Designing a minibinder against a Terriglobia copper-binding protein

Target, a copper-binding protein from Terriglobia: MRSLVPSLLFLLVASGCQRNPLPQPVKEYRMSGEIVSMDAKSQTATVKHGKIDGWMEAMTMEYPVKDQQEFAKLKVGKKIQAKILVQGMDYWIAAASEDK

Starting minibinder, 93 residues: DEEEMVEIILRIIKEYREGEYSRSRFAILLIIALKFLLEKLKEKGKKDEELIEILETIIKIIMKDMDSISDEDLIIIADILEYLLKEYLKEQQ

The site on the target combines strand residues (M59, T60, M61, E62, Y63, V86, Y91) with loop residues (G54, W55, M56, E57, G88, M89), so it is rich in methionines and aromatics. The starting binder meets it mainly with helix 2. Binder I28 lies against target M61 and Y91, I31 against M56, and I32 against W55 and M89, with L29 and A33 also on M89. Binder R25 hydrogen-bonds to Y91, and K35 to the W55 backbone. From helix 3, binder M63 touches target M56, E57 and M59. All structures and binding outcomes here are computational estimates, and none has been measured.

1. If the binder is given I8->V, it will likely bind the target no differently. Binder I8, in helix 1, has no stable contact with the target. Valine keeps its branched, hydrophobic character with one carbon fewer and touches target L11, while binder D67 picks up target M59 and a hydrogen bond to the T60 backbone. These additions bring no clear predicted benefit, so the starting design remains the running best.

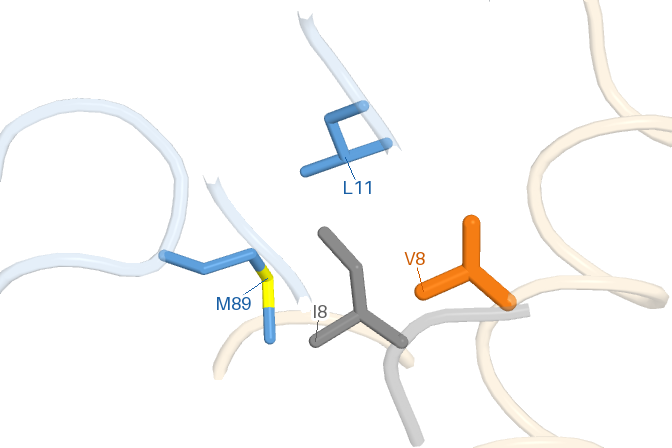
Binder I8->V near target L11 and M89, with the old side chain in gray, the new one in orange and target residues in blue. Here and below, any dashes link polar atoms that lie close in one sampled model; the discussion ignores those that don't recur across predictions.

2. The E2->A plus M63->R mutant should bind the target far less avidly than the running best. Binder E2 makes no lasting contact, whereas M63 rests on target M56, E57 and M59. The mutant cannot be placed reliably on the target. Putting a charge among those methionines may be the trouble, but this pair does not separate the two substitutions.

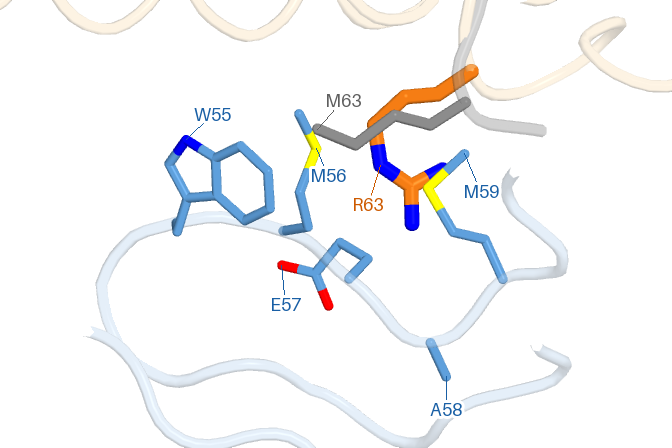
Binder M63->R beside target W55, M56, E57 and M59.

3. The S68->K variant's predicted binding to the target outperforms the running best. Neither serine nor lysine at this helix 3 position holds a contact, so the effect appears indirect. Binder I32 gains target V86, and K35 moves its hydrogen bond from the W55 backbone to that of G54. Binder M63 trades packing against M56 and E57 for W55. Lysine favors a helix more than serine does and may steady helix 3. K68 is carried forward.

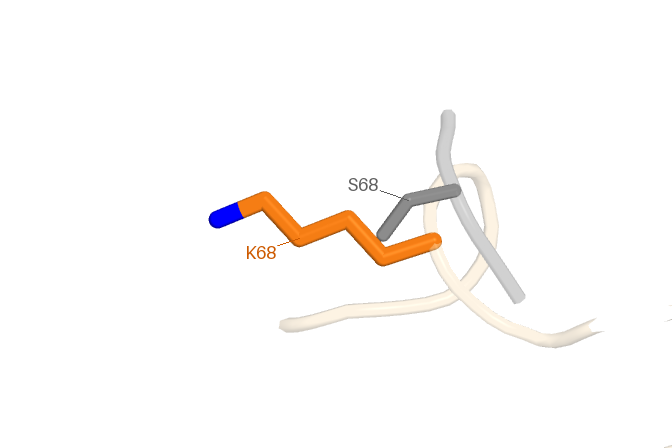
Binder S68->K, with no target residue near enough to draw.

4. If D73->E is made, the binder is expected to bind the target about equally well. This helix 4 position engages the target with neither side chain, and the substitution keeps the negative charge while adding just a methylene. D73 stays.

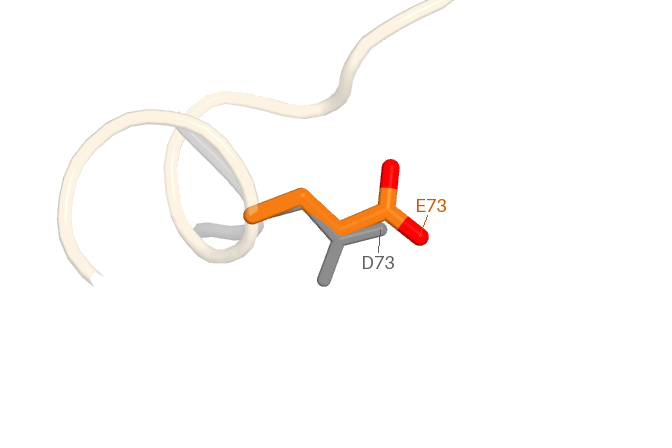
Binder D73->E, with no target residue within drawing range.

5. If the binder is given S24->G, it will likely bind the target much worse. In the running best, S24 of helix 2 sits against target E62 and hydrogen-bonds to its backbone. Glycine only grazes target M61, and the bonds from binder K35 to G54 and binder M63 to E57 also disappear. Losing the hydroxyl probably removes an anchor on the target strand, and glycine may loosen the helix too.

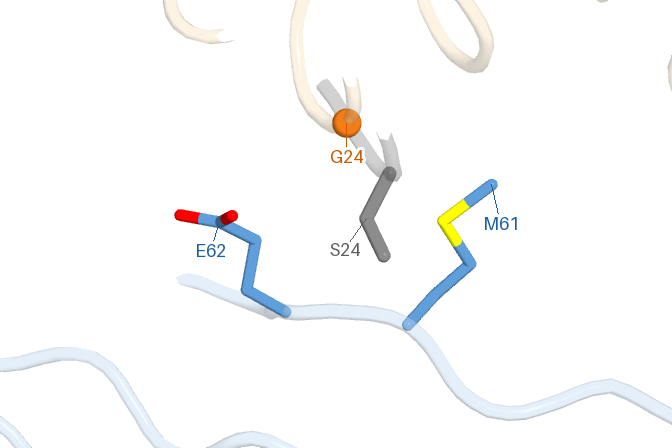
Binder S24->G next to target M61 and E62.

6. The E15->I plus Y21->R mutant should bind the target far less avidly than the running best. Neither binder E15, in helix 1, nor Y21, in the following loop, has a persistent target contact, yet no dependable complex emerges. The contacts do not explain this, although a disturbance of the binder's own fold is possible.

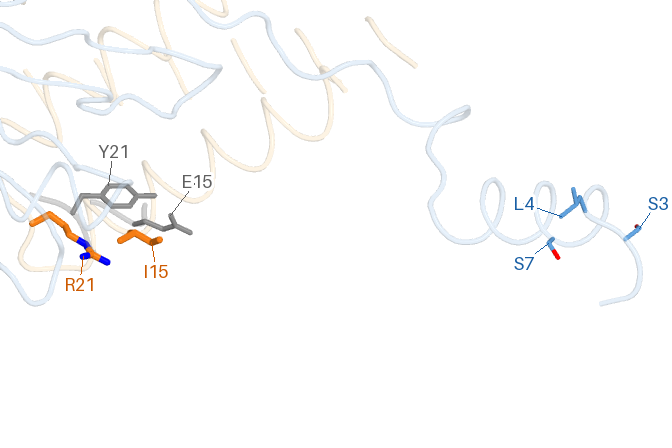
Binder E15->I and Y21->R, shown with target S3, L4 and S7.

7. The S24->N plus K64->L variant's modelled binding falls far short of the running best. Asparagine loses serine's hold on target E62, while position 64 in helix 3 touches target E57 as either lysine or leucine. The binder shifts, losing the bond from S22 to E62 and the packing of I28 against W55 and Y63. The contacts point toward position 24, though K64->L could contribute.

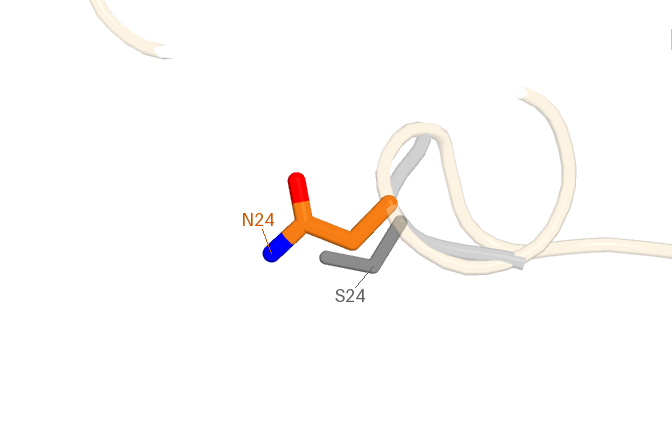
Binder S24->N, with no target residue close enough to show.

8. If I28->Y is made, the binder is predicted to bind the target much worse. Binder I28, in helix 2, nestles among target W55, M61, Y63 and Y91, and with tyrosine there is no convincing bound arrangement. This hydrophobic pocket probably lacks room for a large ring tipped with a hydroxyl.

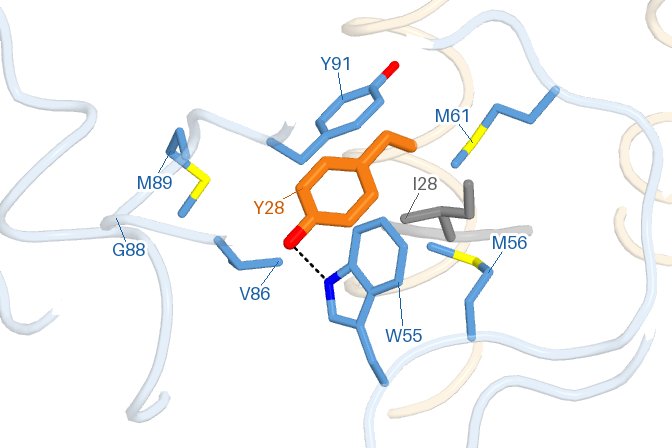
Binder I28->Y among target W55, M56, M61, V86, M89 and Y91.

9. If the binder is given E18->Q and S24->H, it will likely bind the target far worse. Position 18 in helix 1 has no regular contact before or after. Histidine leans on target T60 and M61 but lacks serine's bond to the E62 backbone. The binder moves, taking L29 off target M89 and I32 off V86, which suggests the ring is too bulky for this close approach.

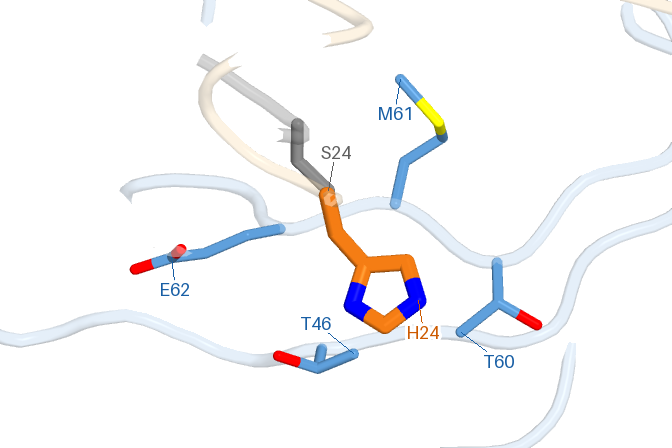
Binder S24->H by target T46, T60, M61 and E62.

10. The R11->E plus I12->L mutant should bind the target much less avidly than the running best. Both sit in helix 1, where position 11 stays unengaged and position 12 just brushes target M89 either way. Farther off, target E57 loses its backbone bond with binder M63 and its contact with K64. The charge reversal or the altered branching might change how the helices sit together.

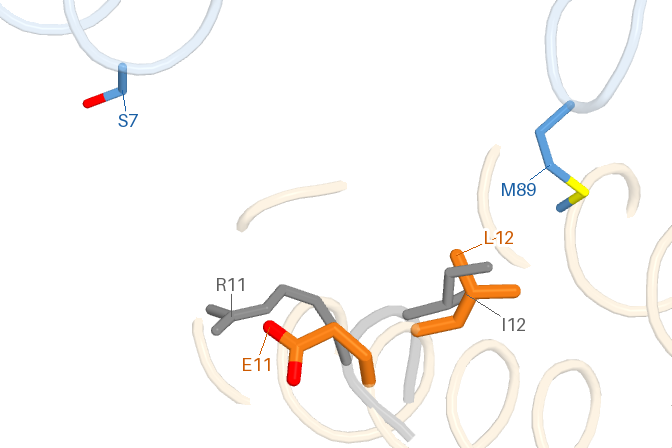
Binder R11->E and I12->L with target S7 and M89.

11. The S24->M variant's computed binding underperforms the running best by a wide margin. No trustworthy placement is found for it. Methionine cannot reproduce serine's hydrogen bond to the target E62 backbone, and its length probably crowds the strand, even though the surrounding site is rich in hydrophobic residues.

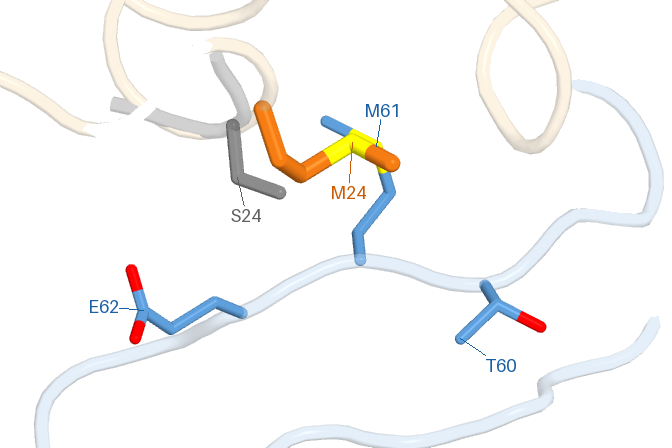
Binder S24->M alongside target T60, M61 and E62.

12. If I8->F is made, the binder is expected to bind the target far worse. Binder I8 only skims target M89 in the running best, and phenylalanine packs against it properly, so the contacts alone do not account for the drop. Since the smaller valine is tolerated in the starting design, the ring may be too large for the packing around helix 1.

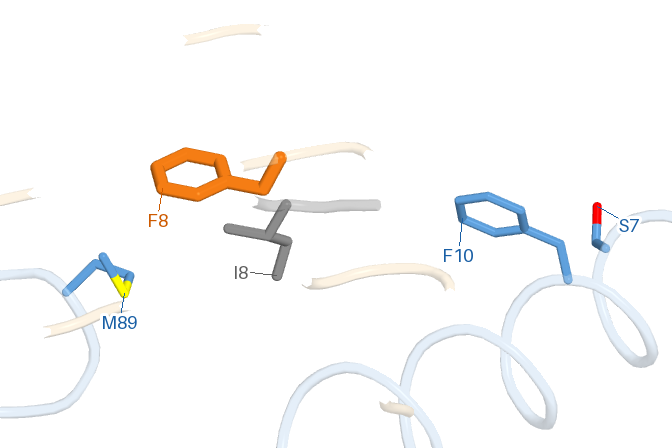
Binder I8->F near target S7, F10 and M89.

13. If the binder is given I28->L, it will likely bind the target much worse. Leucine keeps target M61, Y63 and Y91 but exchanges W55 for M56. The binder repositions, losing the packing of S24 on E62 and I32 on V86, along with the bond from K35 to G54. Leucine matches isoleucine in size, so the pocket appears to select for shape as well.

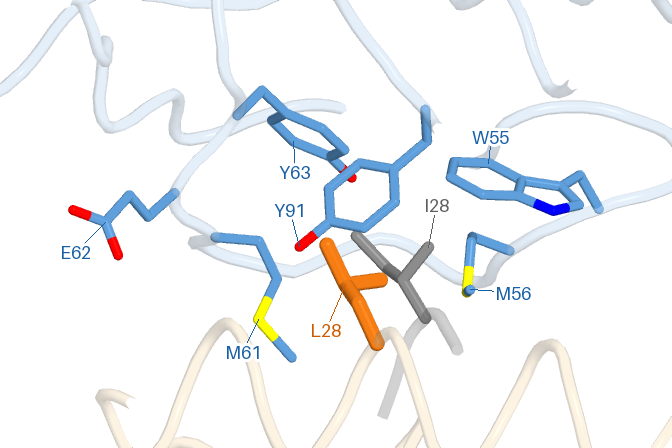
Binder I28->L amid target W55, M56, M61, Y63 and Y91.

14. The S22->N plus L29->M mutant should bind the target far less avidly than the running best. Locally little changes: loop position 22 still hydrogen-bonds to target E62, and position 29 in helix 2 still meets M89. However, binder K35, M63 and D67 lose their bonds to the backbone of target G54, E57 and T60. Either larger side chain might nudge the interface out of alignment.

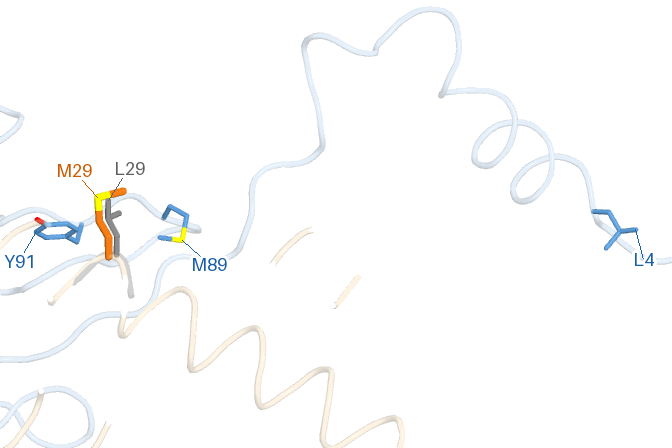
Binder L29->M with target L4, M89 and Y91.

15. The M63->V variant's predicted binding greatly underperforms the running best. Binder M63 lies against target W55 and shares a backbone-to-backbone hydrogen bond with E57, while the valine version has no well-defined binding mode. Short, beta-branched valine has less reach and suits a helix less well, which may disturb that backbone pairing.

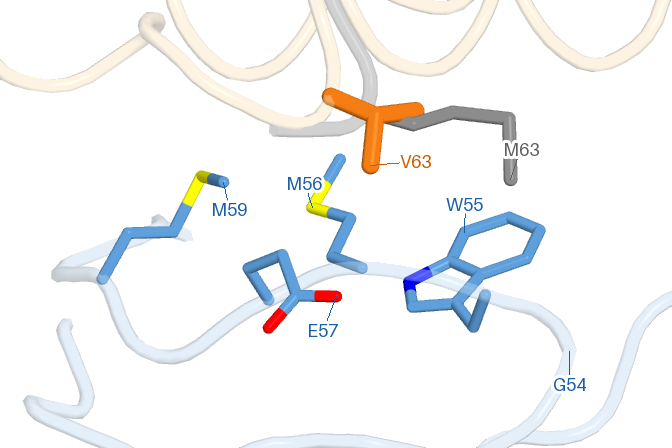
Binder M63->V beside target G54, W55, M56, E57 and M59.

16. If R11->M and E15->S are made, the binder is predicted to bind the target much worse. Neither helix 1 position holds on to the target before or after, yet binder I32 loses V86, K35 loses G54, and M63 loses W55. R11 and E15 are a helical turn apart and could form a stabilizing salt bridge, though that is only an inference.

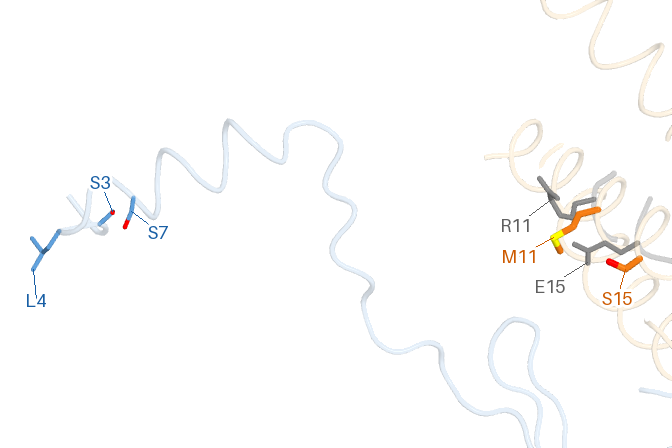
Binder R11->M and E15->S near target S3, L4 and S7.

17. If the binder is given K35->E and M63->R, it will likely bind the target better. Glutamate in helix 2 gives up lysine's bond to target G54. Arginine keeps the backbone pairing with E57 but not the packing on W55, and binder I31 and I32 release M56 and W55, respectively. These losses do not explain the gain. Arginine also appears in mutant 2, with the opposite outcome, so context seems to matter, and perhaps E35 offsets its charge. Both substitutions join the running best, with neither credited alone.

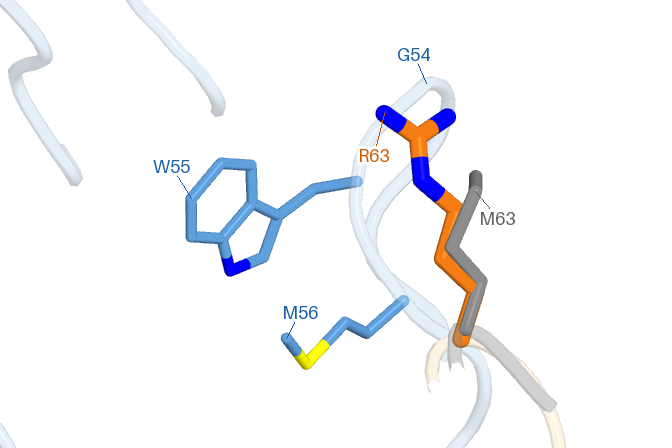
Binder M63->R next to target G54, W55 and M56.

18. The A27->R plus R63->F mutant should bind the target far less avidly than the running best. Position 27 in helix 2 makes only glancing contact with target M61 either way. Phenylalanine settles on M56 and M59 but lacks the backbone bond to E57. The binder shifts, bringing helix 1 onto target G88 and M89 while S22 and S24 lose their bonds to E62. The added hydrophobic contact apparently cannot replace those polar anchors.

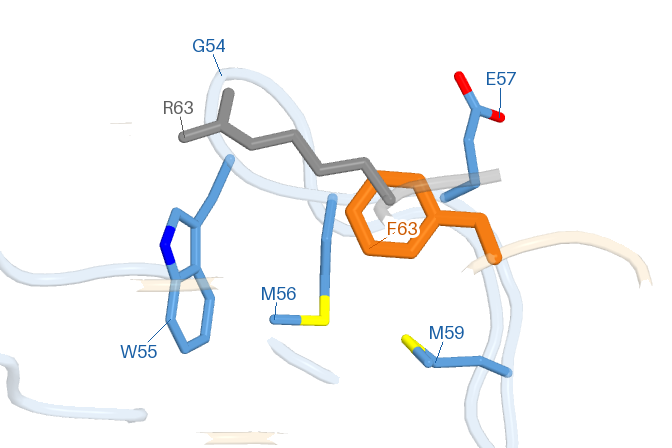
Binder R63->F by target G54, W55, M56, E57 and M59.

19. The S22->T plus S24->G variant's modelled binding underperforms the running best. Threonine retains the hydrogen bond to target E62 and adds packing there, and binder R25 gains a bond to Y91. Glycine again forfeits the E62 backbone bond and scarcely reaches M61. The drop is milder than in mutant 5, but the background also differs, so threonine may not be the reason.

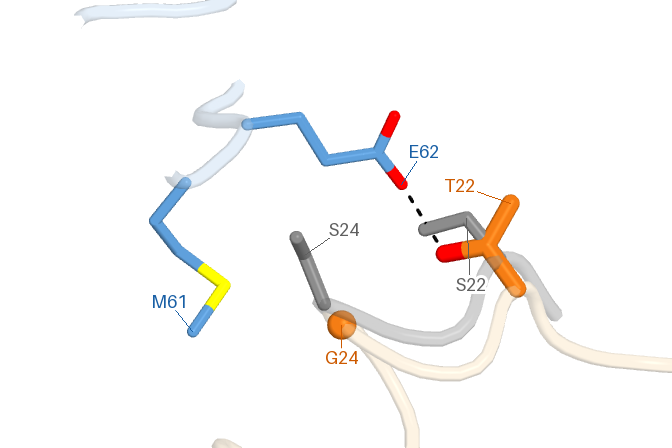
Binder S22->T and S24->G with target M61 and E62.

The best design overall is mutant 17, which carries K35->E, M63->R and S68->K and is predicted to bind far better than the start.

Its sequence: DEEEMVEIILRIIKEYREGEYSRSRFAILLIIALEFLLEKLKEKGKKDEELIEILETIIKIIRKDMDKISDEDLIIIADILEYLLKEYLKEQQ

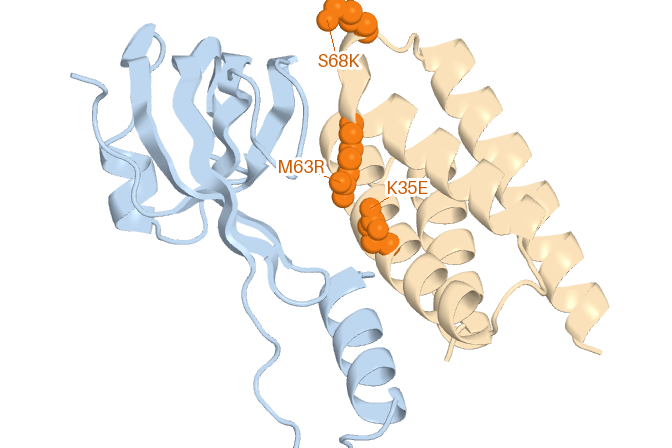
The whole final complex, with the target pale blue, the binder pale orange and side chains that differ from the start as orange spheres.

For this target, the predictions favor a hydrophobic face on binder helix 2. Position 28 prefers isoleucine over leucine or tyrosine in the pocket formed by target W55, M61, Y63 and Y91. Binder L29, I32, A33 and F36 gather around target M89, with I32 also reaching V86, and M66 from helix 3 covers M59 and M61.

They also favor hydrogen bonds along the target's E57 to E62 stretch. Binder S24 bonds to the E62 backbone, and every mutant replacing that small hydroxyl side chain has weaker predicted binding. Binder S22 bonds to E62, D67 to the T60 backbone, and the backbone of residue 63 to that of E57. Arginine at 63 is favored in the company of E35, and lysine at 68 appears to help indirectly.

The predictions argue against glycine or bulk at 24, valine at 63 and phenylalanine at 8. They also call for caution with helix 1, since several mutants altered there fare poorly even though the original residues hardly meet the target.